Engineering a nanobody against a Spirochaetaceae glutaredoxin domain

The surface this nanobody covers on its target, a glutaredoxin domain-containing protein from Spirochaetaceae, consists of largely nonpolar loops and neighboring helices that bear charged side chains.

Target sequence: MSYIESVDYKKVEGSKTKPALRVYALSTCAFCEKAMNFLKEHEYAYEYLFMDLIDREVKKSIKAELKEKHGSIPLFPLLVVDGEQAVSGFTEEKWRELLDIE

Starting nanobody: EVQLQASGGGFVQPGGSLRLSCAASGYTSDGYTMGWFRQAPGKEREFVSAIRSFRGVATYYADSVKGRFTISRDNSKNTVYLQMNSLRAEDTATYYCAPTEIGPDGELDPIFDYWGQGTQVTVSS

The predicted pose of the binder on its target:
Amino acid sequence: MSYIESVDYKKVEGSKTKPALRVYALSTCAFCEKAMNFLKEHEYAYEYLFMDLIDREVKKSIKAELKEKHGSIPLFPLLVVDGEQAVSGFTEEKWRELLDIE
Amino acid sequence: EVQLQASGGGFVQPGGSLRLSCAASGYTSDGYTMGWFRQAPGKEREFVSAIRSFRGVATYYADSVKGRFTISRDNSKNTVYLQMNSLRAEDTATYYCAPTEIGPDGELDPIFDYWGQGTQVTVSS
Repeated sequence: MSYIESVDYKKVEGSKTKPALRVYALSTCAFCEKAMNFLKEHEYAYEYLFMDLIDREVKKSIKAELKEKHGSIPLFPLLVVDGEQAVSGFTEEKWRELLDIE
Repeated sequence: EVQLQASGGGFVQPGGSLRLSCAASGYTSDGYTMGWFRQAPGKEREFVSAIRSFRGVATYYADSVKGRFTISRDNSKNTVYLQMNSLRAEDTATYYCAPTEIGPDGELDPIFDYWGQGTQVTVSS
């Protein structure tokens, strides 16, 4: 059973529903807040999960599954696009490139 | 690439002092809680101290180091410091720094499993 698909993500509405966006974040991380504000400013719908606020065993399982699927994850936030591509850590430049934003 | 460089270790006599530095590269560390952890030979890695600079400054210390160690941060150098005073033989360990998360029960854990070589602190009698 996939732990990534077994948790309740919080959903944020936006007019751009493609690509499908998922953010793994920490509630105590300033860059996670900046990253999600960036998505809102560009009118993206997305879902997110605060990894520091879930059960420790579930968190460990999700981290392991994300590492297996997307490779090394040195930092949060982690942005996953259409369940396939991922970028770790927030810089506006990297997220603009990943989302094809001029 | 994300890198964390711990430095400042050395050999000191009991009662001595050392100042450790943790320089971050590949990211800006002031948006994270940054922590120090240590591991002595034959023991598990343990939490030492942490500093949060987001949404107010907060510092955290393991009971075994309270009153002797002081954590601080220089945002202009993207560097966190651990001032270690009144060193004891039991402080001998390799010291590592890492971005740190604070769990709902107050536990302090590293965000990821990236550990550099660390910096050796040896307190010899």

All structures and effects on binding described here are computed, not measured. Each mutant is built from and compared with the working design, the best so far.

1. Tyr27Lys/Tyr32Ile changes the binder's CDR1 loop. Both tyrosines rest on target Leu75, and Tyr32 also touches target Cys29 and Phe31 and hydrogen-bonds to the Phe76 backbone. The mutant comes out behind in the prediction, with no reliable placement on the target. This nonpolar patch probably suits aromatic rings, although the two losses cannot be separated.

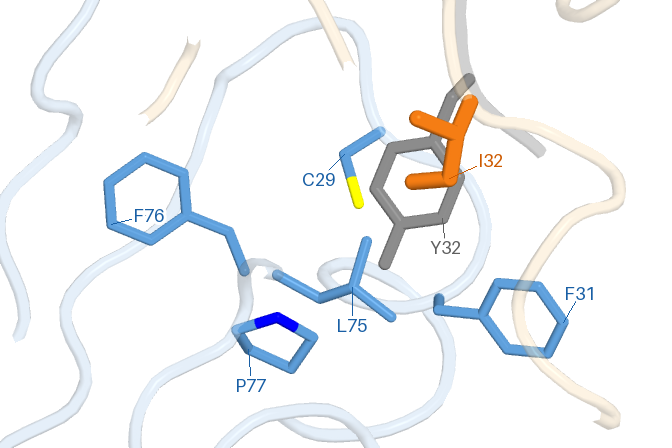
Tyr32Ile near target Cys29, Phe31, Leu75 and Phe76, with the old side chain gray, the new one orange and target residues blue. Each close-up shows one of several predicted models, with close polar atoms joined by dashes; the discussion ignores those that don't recur across predictions.

2. Pro99Leu/Glu101Pro alters CDR3, where Pro99 grazes target Leu75 and Glu101 lies against target Leu26 while forming salt bridges with Lys59 and Lys63. Predicted binding is reduced, and the complex is uncertain. Lost charge pairing could be responsible, as could a loop reshaped by moving a proline.

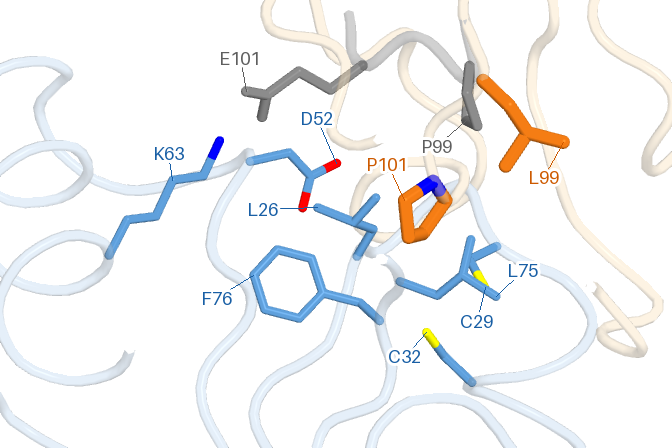
Pro99Leu/Glu101Pro overlaid on the earlier pose, with target Leu26, Lys63 and Leu75.

3. In Gly31Arg/Asp109Ser, the original glycine shares a backbone hydrogen bond with target Ala30, and the aspartate pairs with target Arg56. The calculation disfavors the mutant and yields no dependable geometry. Arginine may crowd the close backbone approach, while serine cannot supply a salt bridge.

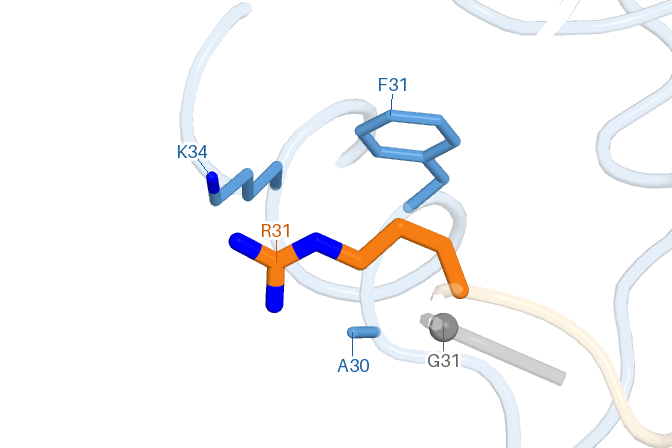
Gly31Arg beside target Ala30, Phe31 and Lys34.

4. Tyr32Asn/Gly103Trp replaces the ring lying among target Cys29, Phe31 and Leu75, along with a CDR3 glycine that brushes target Asp52. By the model, this mutant is less likely to bind. Its contacts are unresolved, but asparagine is plausibly too small and polar to stand in for the ring.

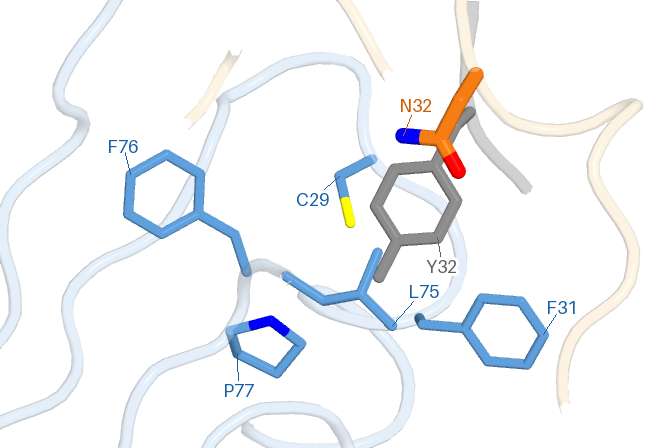
Tyr32Asn among target Cys29, Phe31, Leu75 and Phe76.

5. Ile111Ser/Tyr114Gln changes CDR3 residues that lean on target loops: Ile111 meets target Leu26 and Phe76, and Tyr114 meets target Pro74 and hydrogen-bonds to Ser72. Predicted binding is improved, and this becomes the working design. Ser111 still touches target Phe76 and gains a backbone-mediated hydrogen bond with Lys63, while Gln114 only skims target Ser72. The new bond may help outweigh the losses, which include binder Glu107's salt bridge to target Arg56.

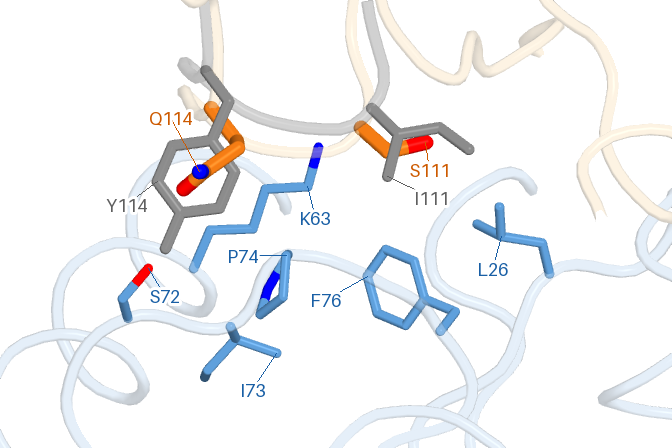
Ile111Ser/Tyr114Gln with target Lys63, Ser72, Pro74 and Phe76.

6. Phe54Gln/Ser111Arg/Phe112Tyr spans CDR2 and CDR3. Phe54 covers target Thr28, Cys29, Ala30 and Glu33, Ser111 bonds to target Lys63, and Phe112 now touches target Ile73. The mutant falls far behind in the prediction and cannot be placed reliably. Losing the CDR2 ring and setting arginine near a lysine are both plausible costs.

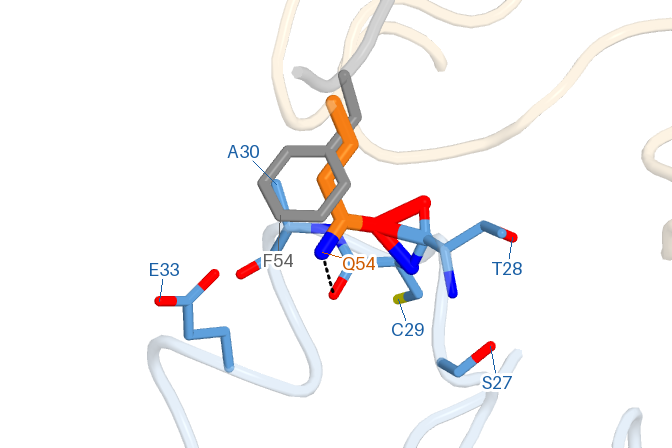
Phe54Gln beside target Thr28, Cys29, Ala30 and Glu33.

7. Gly31Asp/Arg52Val replaces the glycine bonded to target Ala30 and a CDR2 arginine that scarcely reaches target Thr28. The calculation strongly disfavors the pair, leaving the arrangement uncertain. As with Gly31Arg, there may be too little room for a side chain.

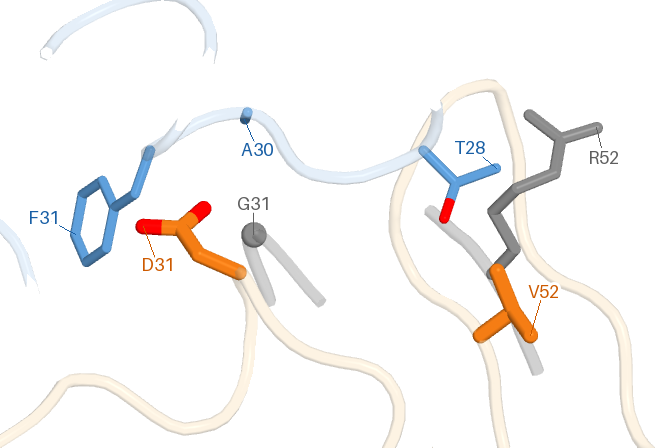
Gly31Asp/Arg52Val near target Thr28, Ala30 and Phe31.

8. Ile102Thr/Asp113His affects CDR3, where Ile102 lightly contacts target Asp52 and Asp113 forms a salt bridge with target Lys67. Predicted binding is reduced, and no trustworthy complex emerges. Histidine, being mostly neutral, is probably a poorer partner for the lysine.

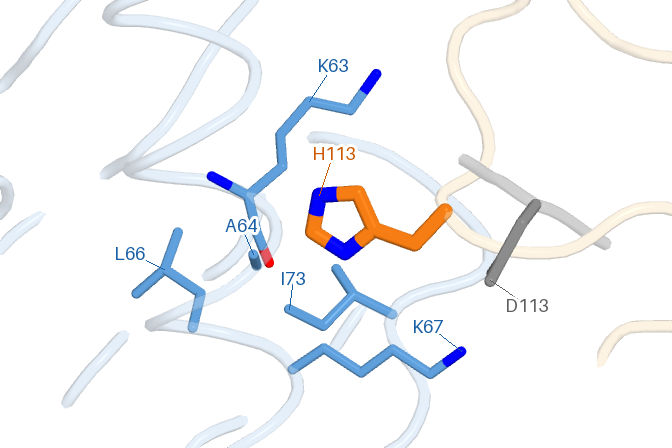
Asp113His near target Lys63, Lys67 and Ile73.

9. Thr33Ile/Phe54Trp/Phe112Asn involves all three CDRs. Thr33 grazes target Thr28, Phe54 covers the target segment around Cys29, and Phe112 rests on target Ile73. The mutant comes out ahead in the prediction and is carried forward. Ile33 packs against target Thr28, Trp54 spans target Thr28 to Ala30, and Asn112 touches target Pro74 and hydrogen-bonds to its backbone. Fuller packing and the added bond may both contribute.

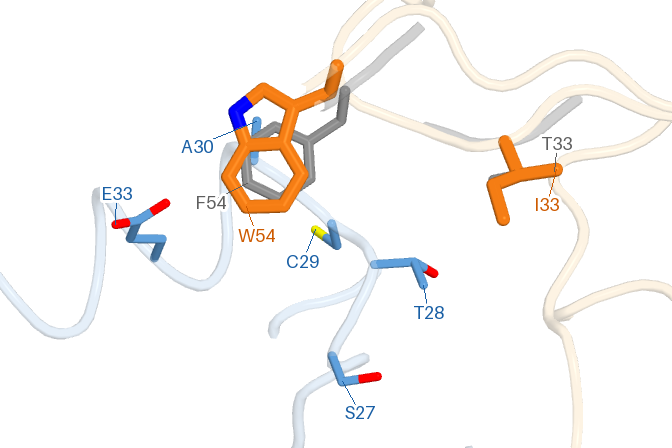
Thr33Ile/Phe54Trp beside target Thr28, Cys29 and Ala30.

10. Thr28Asp/Leu108Val changes a CDR1 threonine now barely reaching target Phe31 and a CDR3 leucine with no steady partner. The calculation favors this mutant, which becomes the working design. Asp28 lies against target Phe31, Val108 brushes target Arg56, and binder Asp109 gains a salt bridge to target Lys59. Some CDR3 packing is lost, so the benefit may reflect a rebalancing of contacts.

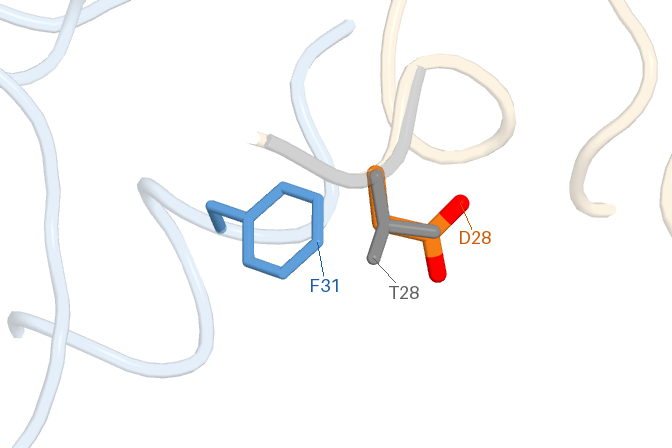
Binder mutation Thr28Asp beside target Phe31.

11. In Tyr27Phe/Arg52Asn, the original tyrosine sits on target Leu75, and the arginine has no lasting target contact. By the model, the mutant is more likely to bind, and both mutations are kept. Phe27 stays on target Leu75, suggesting the hydroxyl is dispensable, while Asn52 remains unengaged. The gain may be indirect, since binder Trp54 now reaches target Glu33 and binder Pro104 regains target Leu53.

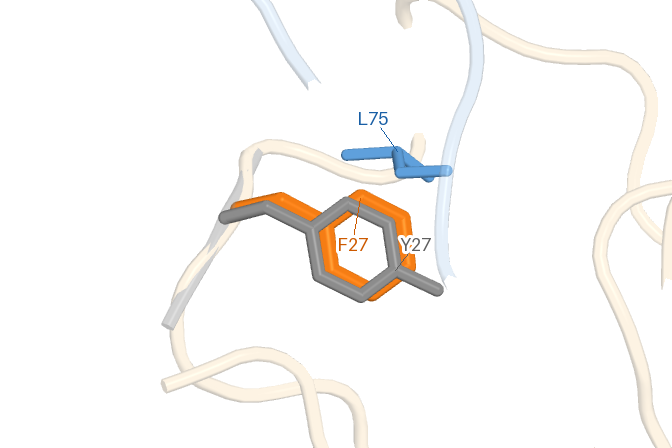
Tyr27Phe beside target Leu75.

12. Gly103Arg/Ser111Asp replaces the glycine near target Asp52 and the serine contacting target Lys63 and Phe76. Predicted binding is greatly reduced. Arg103 hydrogen-bonds to the target backbone at Asp52 and Ile54 but approaches the like-charged Arg56. Asp111 pairs with target Lys59 and Lys63, while binder Glu101 loses its Lys63 bridge and binder Asn112 leaves target Pro74. Repulsion and displaced contacts apparently outweigh the new salt bridges.

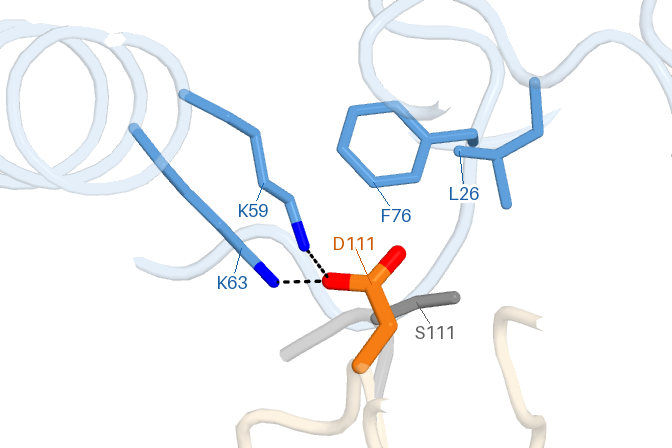
Ser111Asp with target Leu26, Lys59, Lys63 and Phe76.

13. Trp54Tyr/Pro104Ser exchanges the ring covering target Thr28, Cys29, Ala30 and Glu33, and the proline resting on target Leu53. The calculation disfavors the result. Tyr54 hydrogen-bonds to target Glu33 but leaves Cys29, and Ser104 trades its packing for a backbone hydrogen bond with target Asp52. These polar contacts seem not to repay the lost packing.

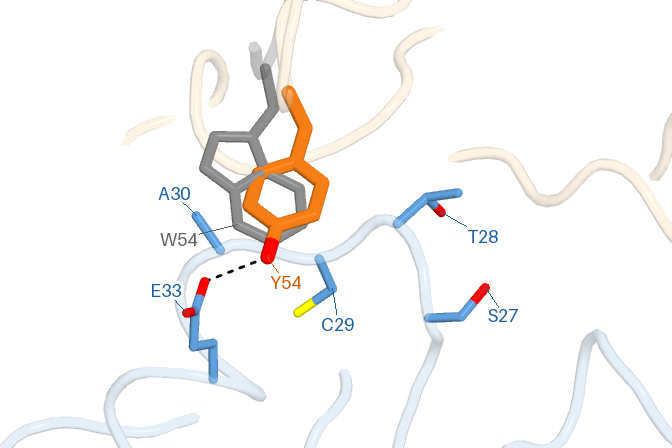
Trp54Tyr near target Thr28, Cys29, Ala30 and Glu33.

14. Gly31Ala/Tyr32Asp alters the CDR1 residues bonded to the target backbone at Ala30 and Phe76. The mutant comes out far behind in the prediction. The nanobody sits differently, with Ala31 grazing target Lys63 and Asp32 forming a salt bridge to it. The shift suggests that the original pair helps set the binding orientation.

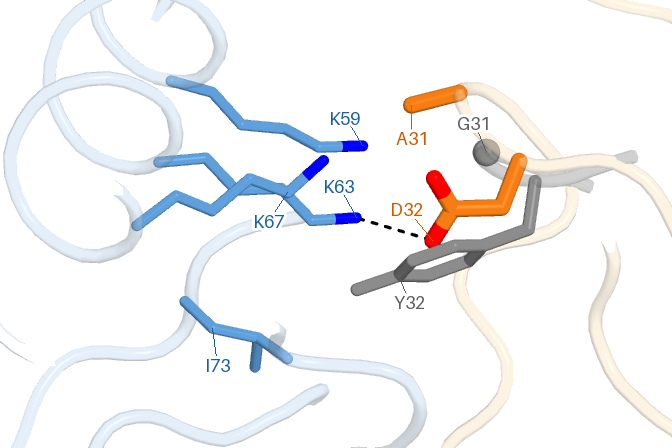
Gly31Ala/Tyr32Asp with the earlier binder overlaid on the mutant's pose, near target Lys59, Lys63, Lys67 and Ile73.

15. Glu101Phe/Asn112Phe puts rings in place of the glutamate paired with target Lys59 and Lys63 and the asparagine bonded to target Pro74. By the model, binding is much less likely. Phe101 packs against target Leu26, Asp52 and Lys59, and Phe112 against target Pro74. Packing alone apparently cannot replace the salt bridges and hydrogen bond.

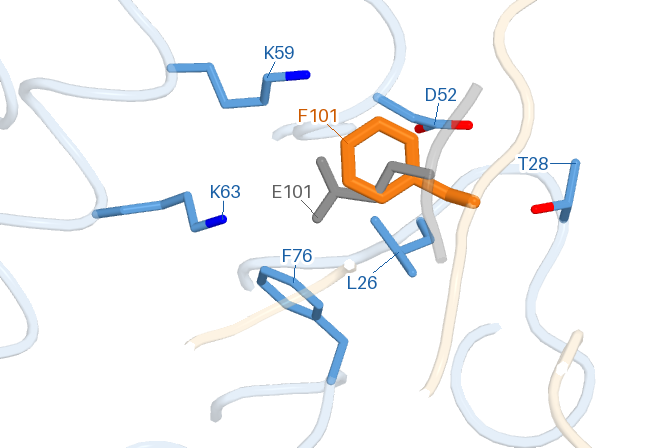
Glu101Phe among target Leu26, Asp52, Lys59 and Lys63.

16. Trp54Ala/Glu101Trp/Asp109Trp replaces the ring over target Cys29 and the acids paired with target Arg56, Lys59 and Lys63. The calculation strongly disfavors the mutant and finds no convincing placement. Lost packing, lost charge and added CDR3 bulk could each contribute.

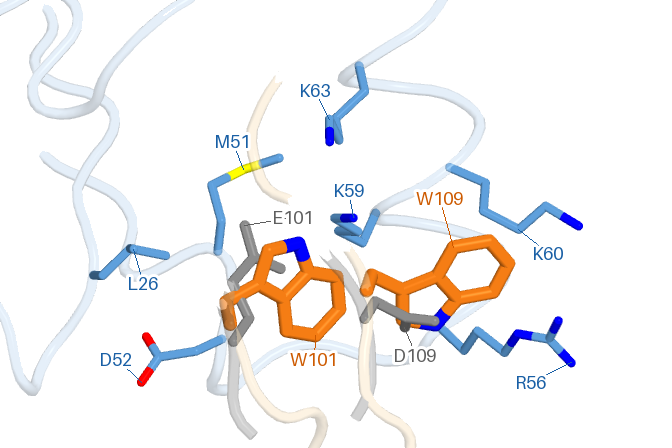
Glu101Trp/Asp109Trp near target Arg56, Lys59 and Lys63.

17. Gly31Arg/Ile102Asn changes the glycine bonded to target Ala30 and the isoleucine skimming target Asp52. Predicted binding is sharply reduced, with no reliable structure to inspect. Crowding at binder position 31 again fits, although no mutant tests it alone.

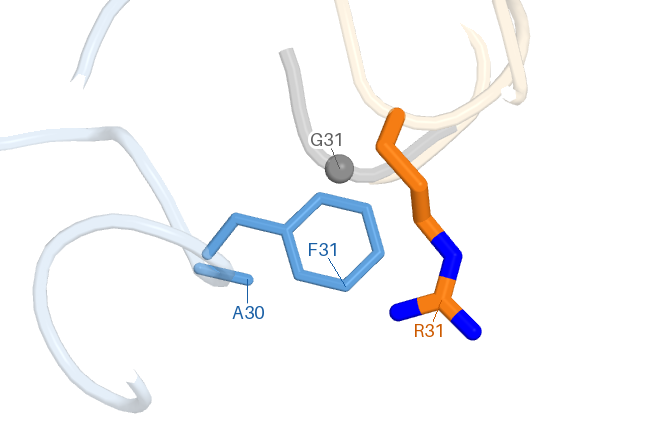
Gly31Arg next to target Ala30 and Phe31.

The best design overall is mutant 11, which comes out far ahead of the start in the prediction and has a confidently modelled interface. It carries Tyr27Phe/Thr28Asp/Thr33Ile/Arg52Asn/Phe54Trp/Leu108Val/Ile111Ser/Phe112Asn/Tyr114Gln.

Final nanobody: EVQLQASGGGFVQPGGSLRLSCAASGFDSDGYIMGWFRQAPGKEREFVSAINSWRGVATYYADSVKGRFTISRDNSKNTVYLQMNSLRAEDTATYYCAPTEIGPDGEVDPSNDQWGQGTQVTVSS

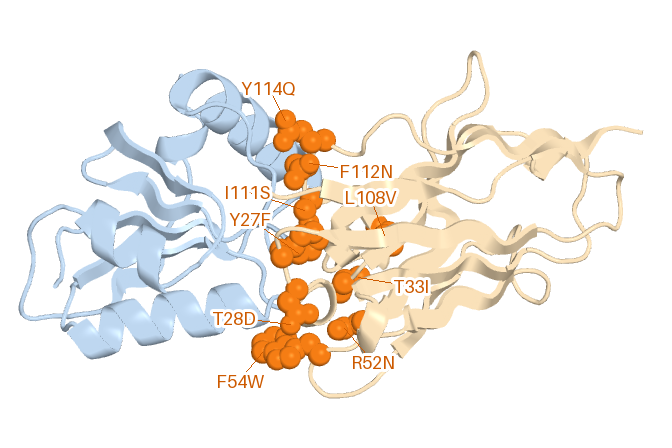
The final complex, with the target pale blue, the binder pale orange and side chains that differ from the start as orange spheres.

Because the mutations come in groups, the preferences of single positions are inferences. The predictions favor aromatic binder residues on the target's nonpolar surface: Phe27 and Tyr32 against target Leu75, and Trp54, supported by Ile33, over the target segment from Thr28 to Ala30. They favor glycine at binder position 31, where the backbones meet. In CDR3, they favor acids at 101 and 109, and perhaps 113, facing the target's basic helix, with the compact polar Ser111 and Asn112 nearby and Pro104 against target Leu53.

The changes to avoid, by the same predictions, are removing those rings, adding a side chain at binder position 31, neutralizing the CDR3 acids, putting a charge at 111, and bringing arginine close to the target's own positive residues.